The target was the MPN domain of the UPF0758 protein Smlt0399, from Stenotrophomonas maltophilia.

Here is its sequence: VGNNPAAVGRYLQHRLRGQAREVFMALFLDNRHRLIACEELFHGTINAAPVYPREVVRRALLHNAAAVILSHNHPSGDPEPSSADTRITDELQQALAMVDVRLLDHFVVGEGRPVSFAERGLL

And here is the starting minibinder, 76 residues long: MSVPEKFAAVVERKLKEMSKSPRAMKTYLLELGIVLTGDEELLKALVKVAREWGFEYIFDKNENVIGIIQTGPPKQ

Modelled complex:
């Protein structure tokens, strides 16, 4: 029901658009990609405070997640992924894979349409 | 199941998938130990599973994982 990728993008856009601070979110999904938990993991700047792979792994295990969708916003309004965004995404993907959890996508939310790592071939 | 128990089960399953390659097990366990440095609870669970499979972690004085050695035959 909540498994439509376009619906996920619209939900994230609505939730994260216009935030004054960076908010990092994880959507935890079961093996049929149904949403089982949605958590705001960090508030602040993603560049200034670490997003710890071990914490995302811990929470994925807590929720019995088979998959994760990540998202964060850029308060500037520019949804273009930074090199730091790409680096942390790769680190999270590798860590989650070690415990058999798939990172399906990472959305960057700014003004307009969110940018999908998967659509850009960055995943 | 608690989070550490769920974690241990996943690690055990991954190690069974690697059962013909102690080198793969060693690499997997080392990399995972490095990722988990700083999470005392999950690292403790990892150390316990690794010992059951014939591996011991090496730590620096700040409790960071810096290595792993094989101390016995891998579990089959």
């Amino acid at each position: 029901v909540g498994n439509n990728p376009a619906a996920v993008g619209r939900y994230l856009q609505h939730r994260l658009r216009g935030q004054a601070r960076e908010v990092f979110m994880a959507l935890f999904l079961d093996n049929r990609h149904r949403l089982i938990a949605c958590e705001e993991l960090f508030h602040g700047t993603i560049n200034a405070a670490p997003v710890y792979p071990r914490e995302v792994v811990r929470r994925a295990l807590l929720h019995n997640a088979a998959a994760v969708i990540l998202s964060h916003n850029h308060p500037s309004g520019d949804p273009e992924p930074s090199s730091a965004d790409t680096r942390i995404t790769d680190e999270l993907q590798q860590a989650l894979a070690m415990v058999d959890v798939r990172l399906l996508d990472h959305f960057v939310v700014g003004e307009g349409r969110p940018v999908s790592f998967a659509e850009r071939g960055l995943l | 199941m608690s989070v550490p128990e769920k974690f241990a089960a996943v690690v055990e399953r991954k190690l069974k998938e690697m059962s013909k390659s102690p080198r793969a097990m060693k690499t997997y366990l080392l990399e995972l130990g490095i990722v988990l440095t700083g999470d005392e609870e999950l690292l403790k669970a990892l150390v316990k599973v690794a010992r059951e499979w014939g591996f011991e972690y090496i730590f620096d004085k700040n409790e960071n994982v810096i290595g792993i050695i094989q101390t016995g035959p891998p579990k089959q």

Every structure and every effect on binding that follows was predicted by computer, and none was measured.

The first design put L36F into helix 2 of the starting binder, our initial template. L36 only grazed the target's R54. Where this substitution was made, predicted affinity was essentially preserved, and the template stayed. The phenylalanine rested against the target's R54 and V57, but the added contact apparently contributed little.

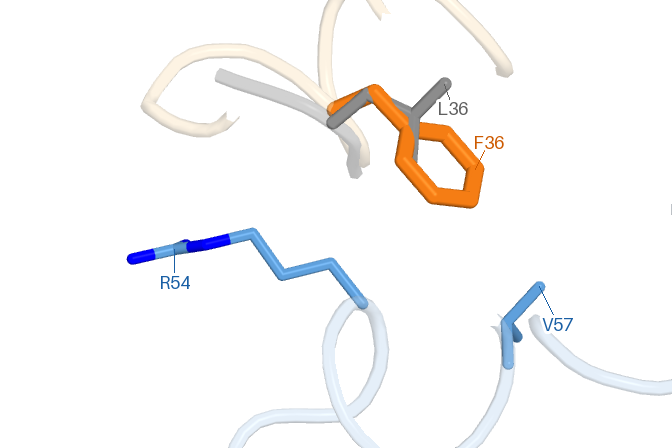
L36F is shown beside the target's R54 and V57, with the old side chain gray, the new one orange and target residues blue. Here and below, any dashes link polar atoms that lie close in one sampled model; the description keeps to bonds found in a majority of the models.

Next came K6R, in helix 1. The lysine hydrogen-bonded to the target's N64 and to the backbone of its L61 and L62. The variant's modelled engagement with the target remained about steady, and K6 was kept. Arginine retained the bond to L61 and leaned against N64, so a second long, basic side chain seemed an adequate stand-in.

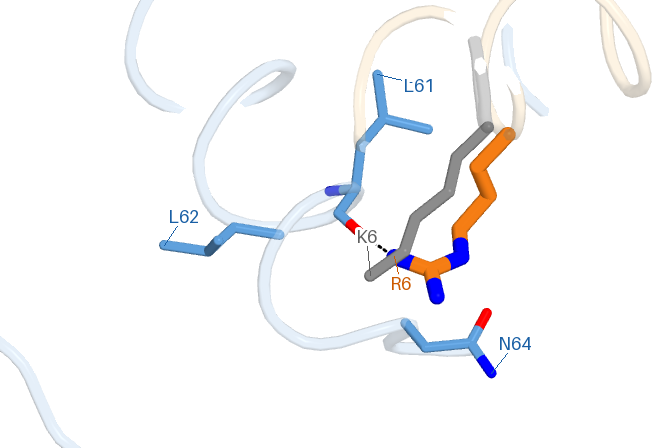
K6R is shown with the target's L61, L62 and N64.

Now consider K6R+V35A. It paired that lysine substitution with one in helix 2, where V35 lay against the target's A95 and M98. The pair left a binder predicted to be weaker, and was dropped. The variant could not be placed on the target with confidence. Since K6R alone had been neutral, suspicion fell on V35A, whose methyl group was probably too small to cover this nonpolar patch.

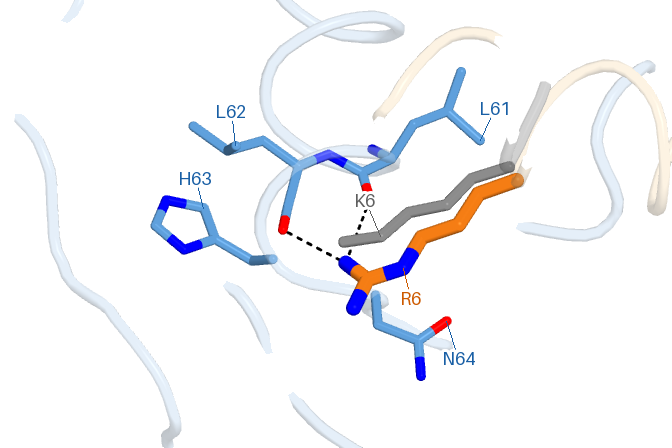
The K6R substitution of this pair appears with the target's L61, L62, H63 and N64.

E31R changed a helix 2 glutamate that just brushed the target's M98. With this substitution, computed affinity climbed, and the design became the template. R31 settled against M98, plausibly using the long hydrocarbon stretch of its side chain to cover the methionine. The charge reversal may also have mattered, although R31 formed no salt bridge with the target.

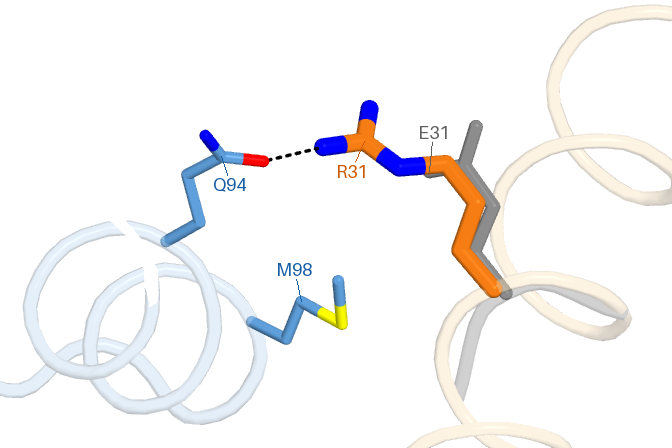
E31R is shown beside the target's Q94 and M98.

One turn back along that helix came Y28R. The tyrosine both pressed on the target's M98 and hydrogen-bonded to its backbone. This variant's predicted engagement faded sharply, so the template stood. No reliable bound arrangement emerged. Arginine can donate hydrogen bonds, but a flexible, charged chain was presumably a poor replacement for a rigid ring holding a hydroxyl in place.

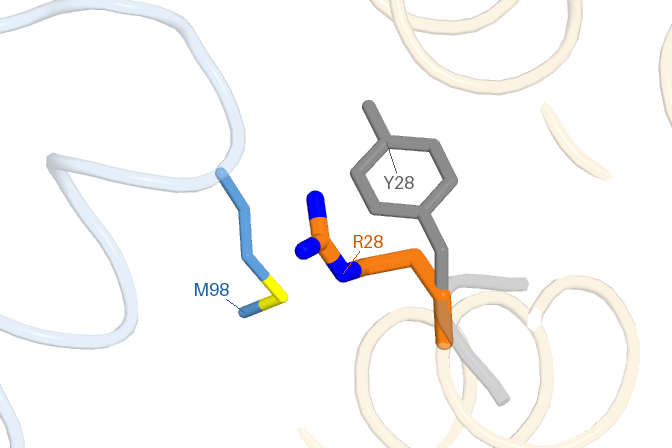
Y28R is shown with the target's M98.

Y28V replaced the same tyrosine, with its two ways of holding the target's M98, by a small nonpolar residue. It left a much weaker binder in the prediction, and was set aside. The new contacts could not be established. Valine is short and has no hydroxyl, which suggested that hydrophobicity alone could not replace the tyrosine's reach and hydrogen bond.

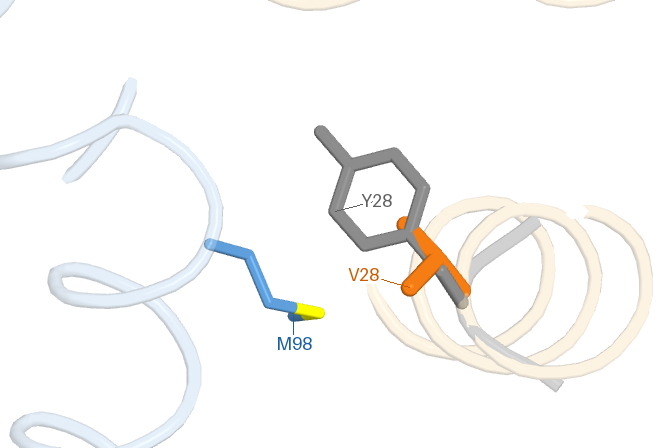
Y28V is shown with the target's M98.

Over in helix 1, V10A trimmed a valine that sat against the target's V99. Here the expected affinity slipped, and the template kept V10. Alanine still touched V99, so the contact partners alone did not explain the loss. Most likely the smaller side chain buried less nonpolar surface.

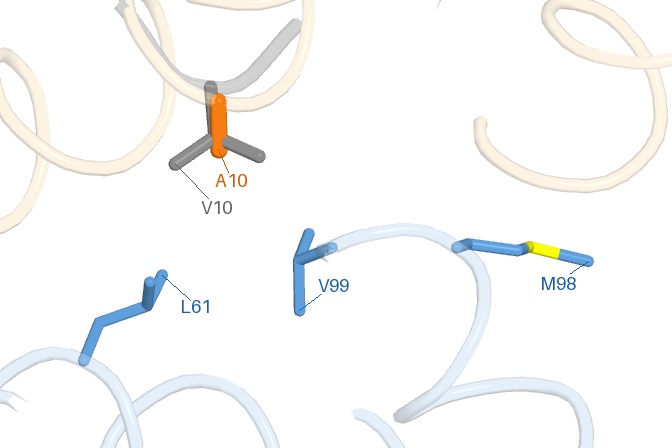
V10A appears with the target's L61, M98 and V99.

V35E put an acid into helix 2, replacing a valine that in the current template rested on the target's M98. The variant's modelled engagement fell away steeply, and it went no further. Its position on the target was uncertain. Burying a carboxylate beside a methionine means stripping away water with no compensating charge, and that was the probable cost.

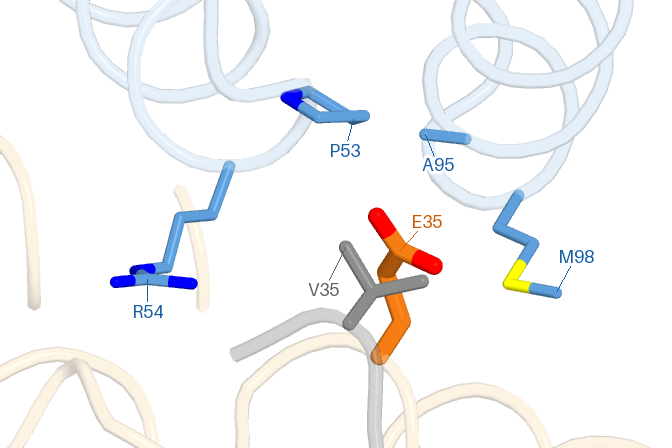
V35E is shown among the target's P53, R54, A95 and M98.

Then came V10R, a long, charged side chain in place of the helix 1 valine that met the target's V99. It left the binder far weaker by prediction, and V10 stayed. There was no trustworthy complex to inspect. Taken with the alanine result, this suggested a snug nonpolar site, which alanine underfilled and which could not accept arginine's bulk or charge.

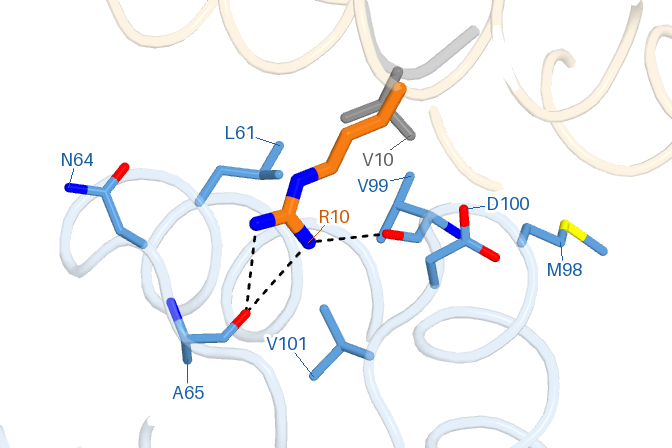
V10R is shown with nearby target residues, including L61, V99 and D100.

L32N+L42Y altered two helices at once. L32, in helix 2, contacted the target's M98, while L42, in helix 3, lay along its R58. Where both substitutions were made, computed affinity dropped heavily, and neither was kept. The binding geometry was left unresolved. Asparagine may have removed nonpolar cover from M98, or tyrosine may have crowded R58, but this design could not separate the two.

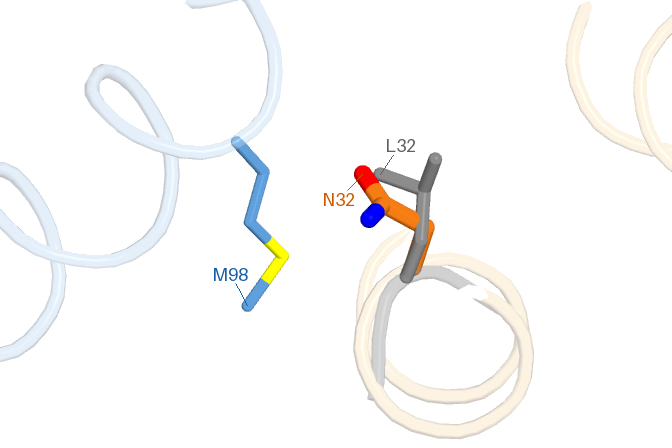
L32N appears beside the target's M98, with the variant laid onto the template's pose.

In Y28W+G38T, tryptophan replaced the tyrosine that held the target's M98, and threonine replaced a loop glycine that skimmed its R54. Predicted engagement faded severely, leaving the template unchanged. No dependable contacts could be read. Tryptophan is bulkier and lacks the hydroxyl, while threonine restricts backbone shapes that glycine allows, so either could have been responsible.

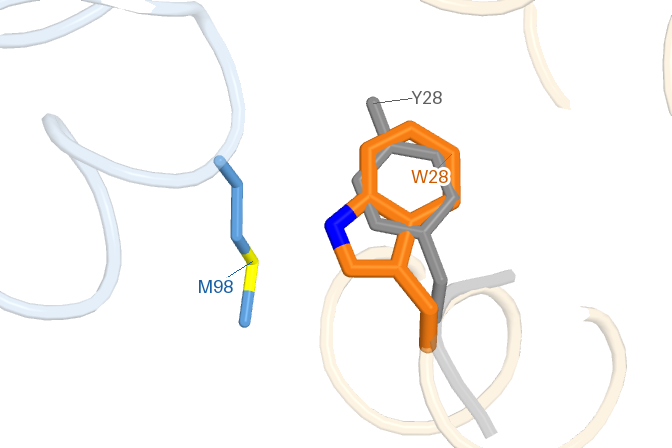
The Y28W substitution is shown with the target's M98.

K6R then returned, this time on the template carrying R31. K6 still hydrogen-bonded to the target's L61, L62 and N64. The substitution left a binder predicted to be about equally good, and was not adopted. As before, arginine bonded to the L61 backbone and rested on N64, apparently an even trade of hydrogen bonding for surface contact.

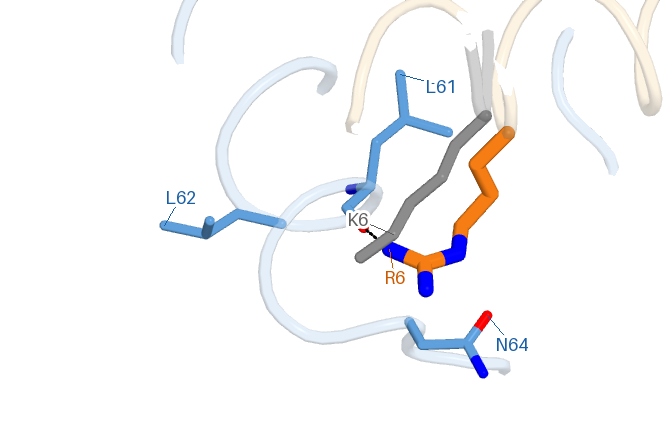
K6R is again shown with the target's L61, L62 and N64.

Y28F+V35E changed two helix 2 residues that touched the target's M98, the tyrosine also bonding to its backbone. With this pair, expected affinity plunged, and the design was discarded. The modelling did not settle on a convincing complex. V35E had already done comparable harm alone, so the cost of removing just the tyrosine's hydroxyl remained unknown.

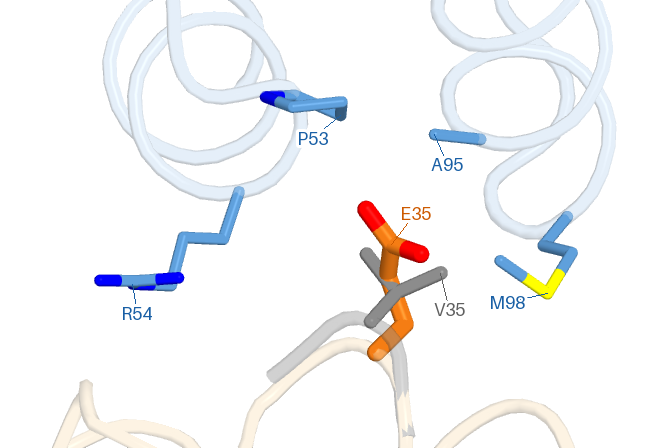
The V35E substitution of this pair appears with the target's P53, R54, A95 and M98.

V3A+K6Q sat near the start of helix 1. V3 nestled against the target's L61 and L62, and K6 bonded to their backbone and to the target's N64. This variant's computed engagement weakened greatly, so the template held. Where it would sit was unclear. A smaller side chain and an uncharged hydrogen-bond donor may both have loosened the same corner of the interface, but neither was tested alone.

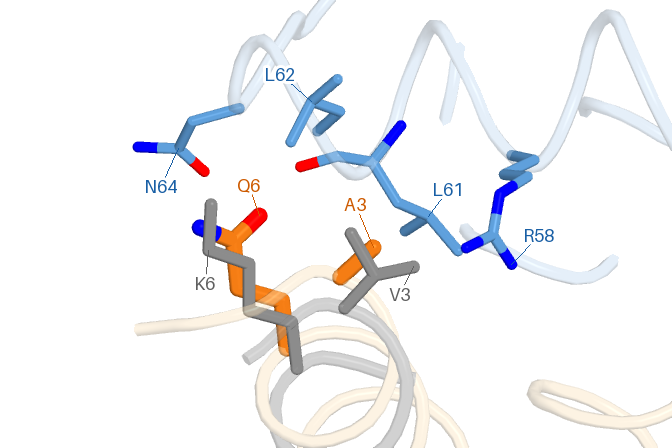
V3A and K6Q are shown with the target's R58, L61, L62 and N64.

Y57V took us to the binder's first strand, where the tyrosine had no consistent contact with the target. The substitution left a binder predicted to be stronger, and this became the template, with R31 retained. The valine made no lasting contact either, but elsewhere the binder's V3 gained contact with the target's R58, and its V35 with the target's A95. The effect was presumably indirect, perhaps a small adjustment in how the binder's helices were seated.

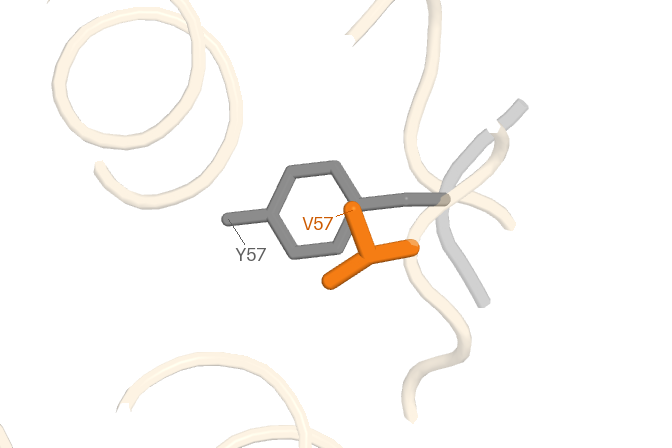
Y57V is shown with no target residue close enough to be drawn.

F7L+I66V combined two conservative substitutions. F7, in helix 1, lay against the target's L61 and V99, while I66, in strand 2, had no regular partner on the target. Where both were made, predicted affinity rose, and both entered the template. L7 touched L61 but not V99, V66 made no steady contact, and the binder's V3 lost its contact with the target's R58. These contacts did not explain the gain. A better fit at the interface or within the binder was possible, and neither substitution could be credited alone.

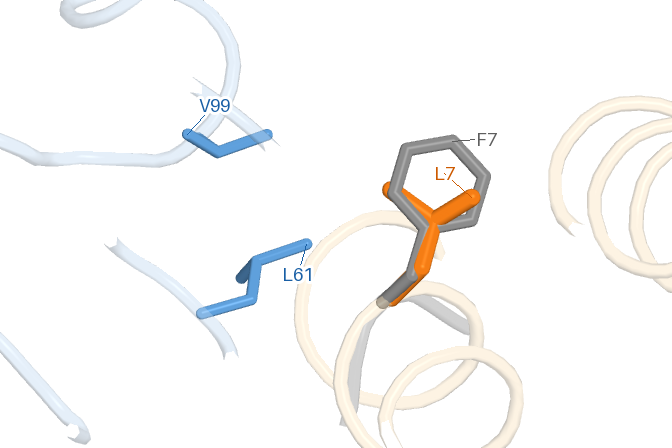
F7L is shown with the target's L61 and V99.

That made F7L+E31R+Y57V+I66V the best design overall, predicted to bind far better than the start, with a confidently modelled interface.

Here is its sequence: MSVPEKLAAVVERKLKEMSKSPRAMKTYLLRLGIVLTGDEELLKALVKVAREWGFEVIFDKNENVVGIIQTGPPKQ

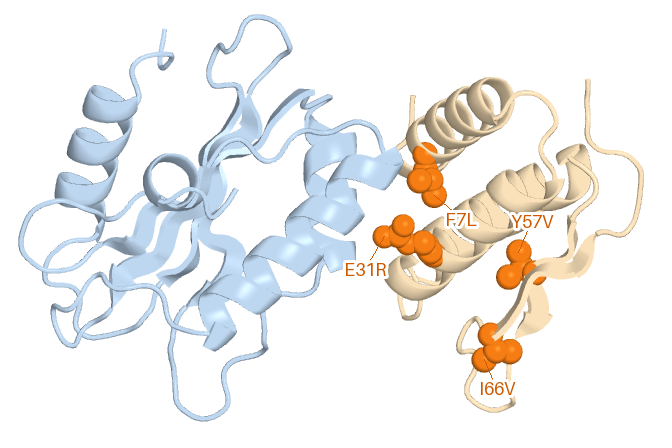
The whole final complex is shown with the target pale blue, the binder pale orange and the side chains that differ from the start as orange spheres.

So what did this target want from a binder? The predictions favored surrounding its M98 from helix 2, with a tyrosine at 28 to reach the backbone, arginine over glutamate at 31, and the nonpolar L32 and V35. Along helix 1, they favored valine at 10 against the target's V99 and accepted lysine or arginine at 6, while the aliphatic V3 and L7 met the target's L61.

The best model also kept polar contacts that were never varied. The binder's R13 and K14 formed salt bridges with the target's D100, its D39 and E41 did so with the target's R58, and its T37 backbone hydrogen-bonded to the target's R54.

Extra contact at binder position 36 brought no predicted benefit, whereas a smaller residue at 57, off the interface, did. Binder positions 3, 32, 38 and 42 called for caution, having changed only within losing pairs. The changes the predictions most clearly advised against were replacing Y28 with arginine or valine, and shrinking or charging the binder's valines at 10 and 35.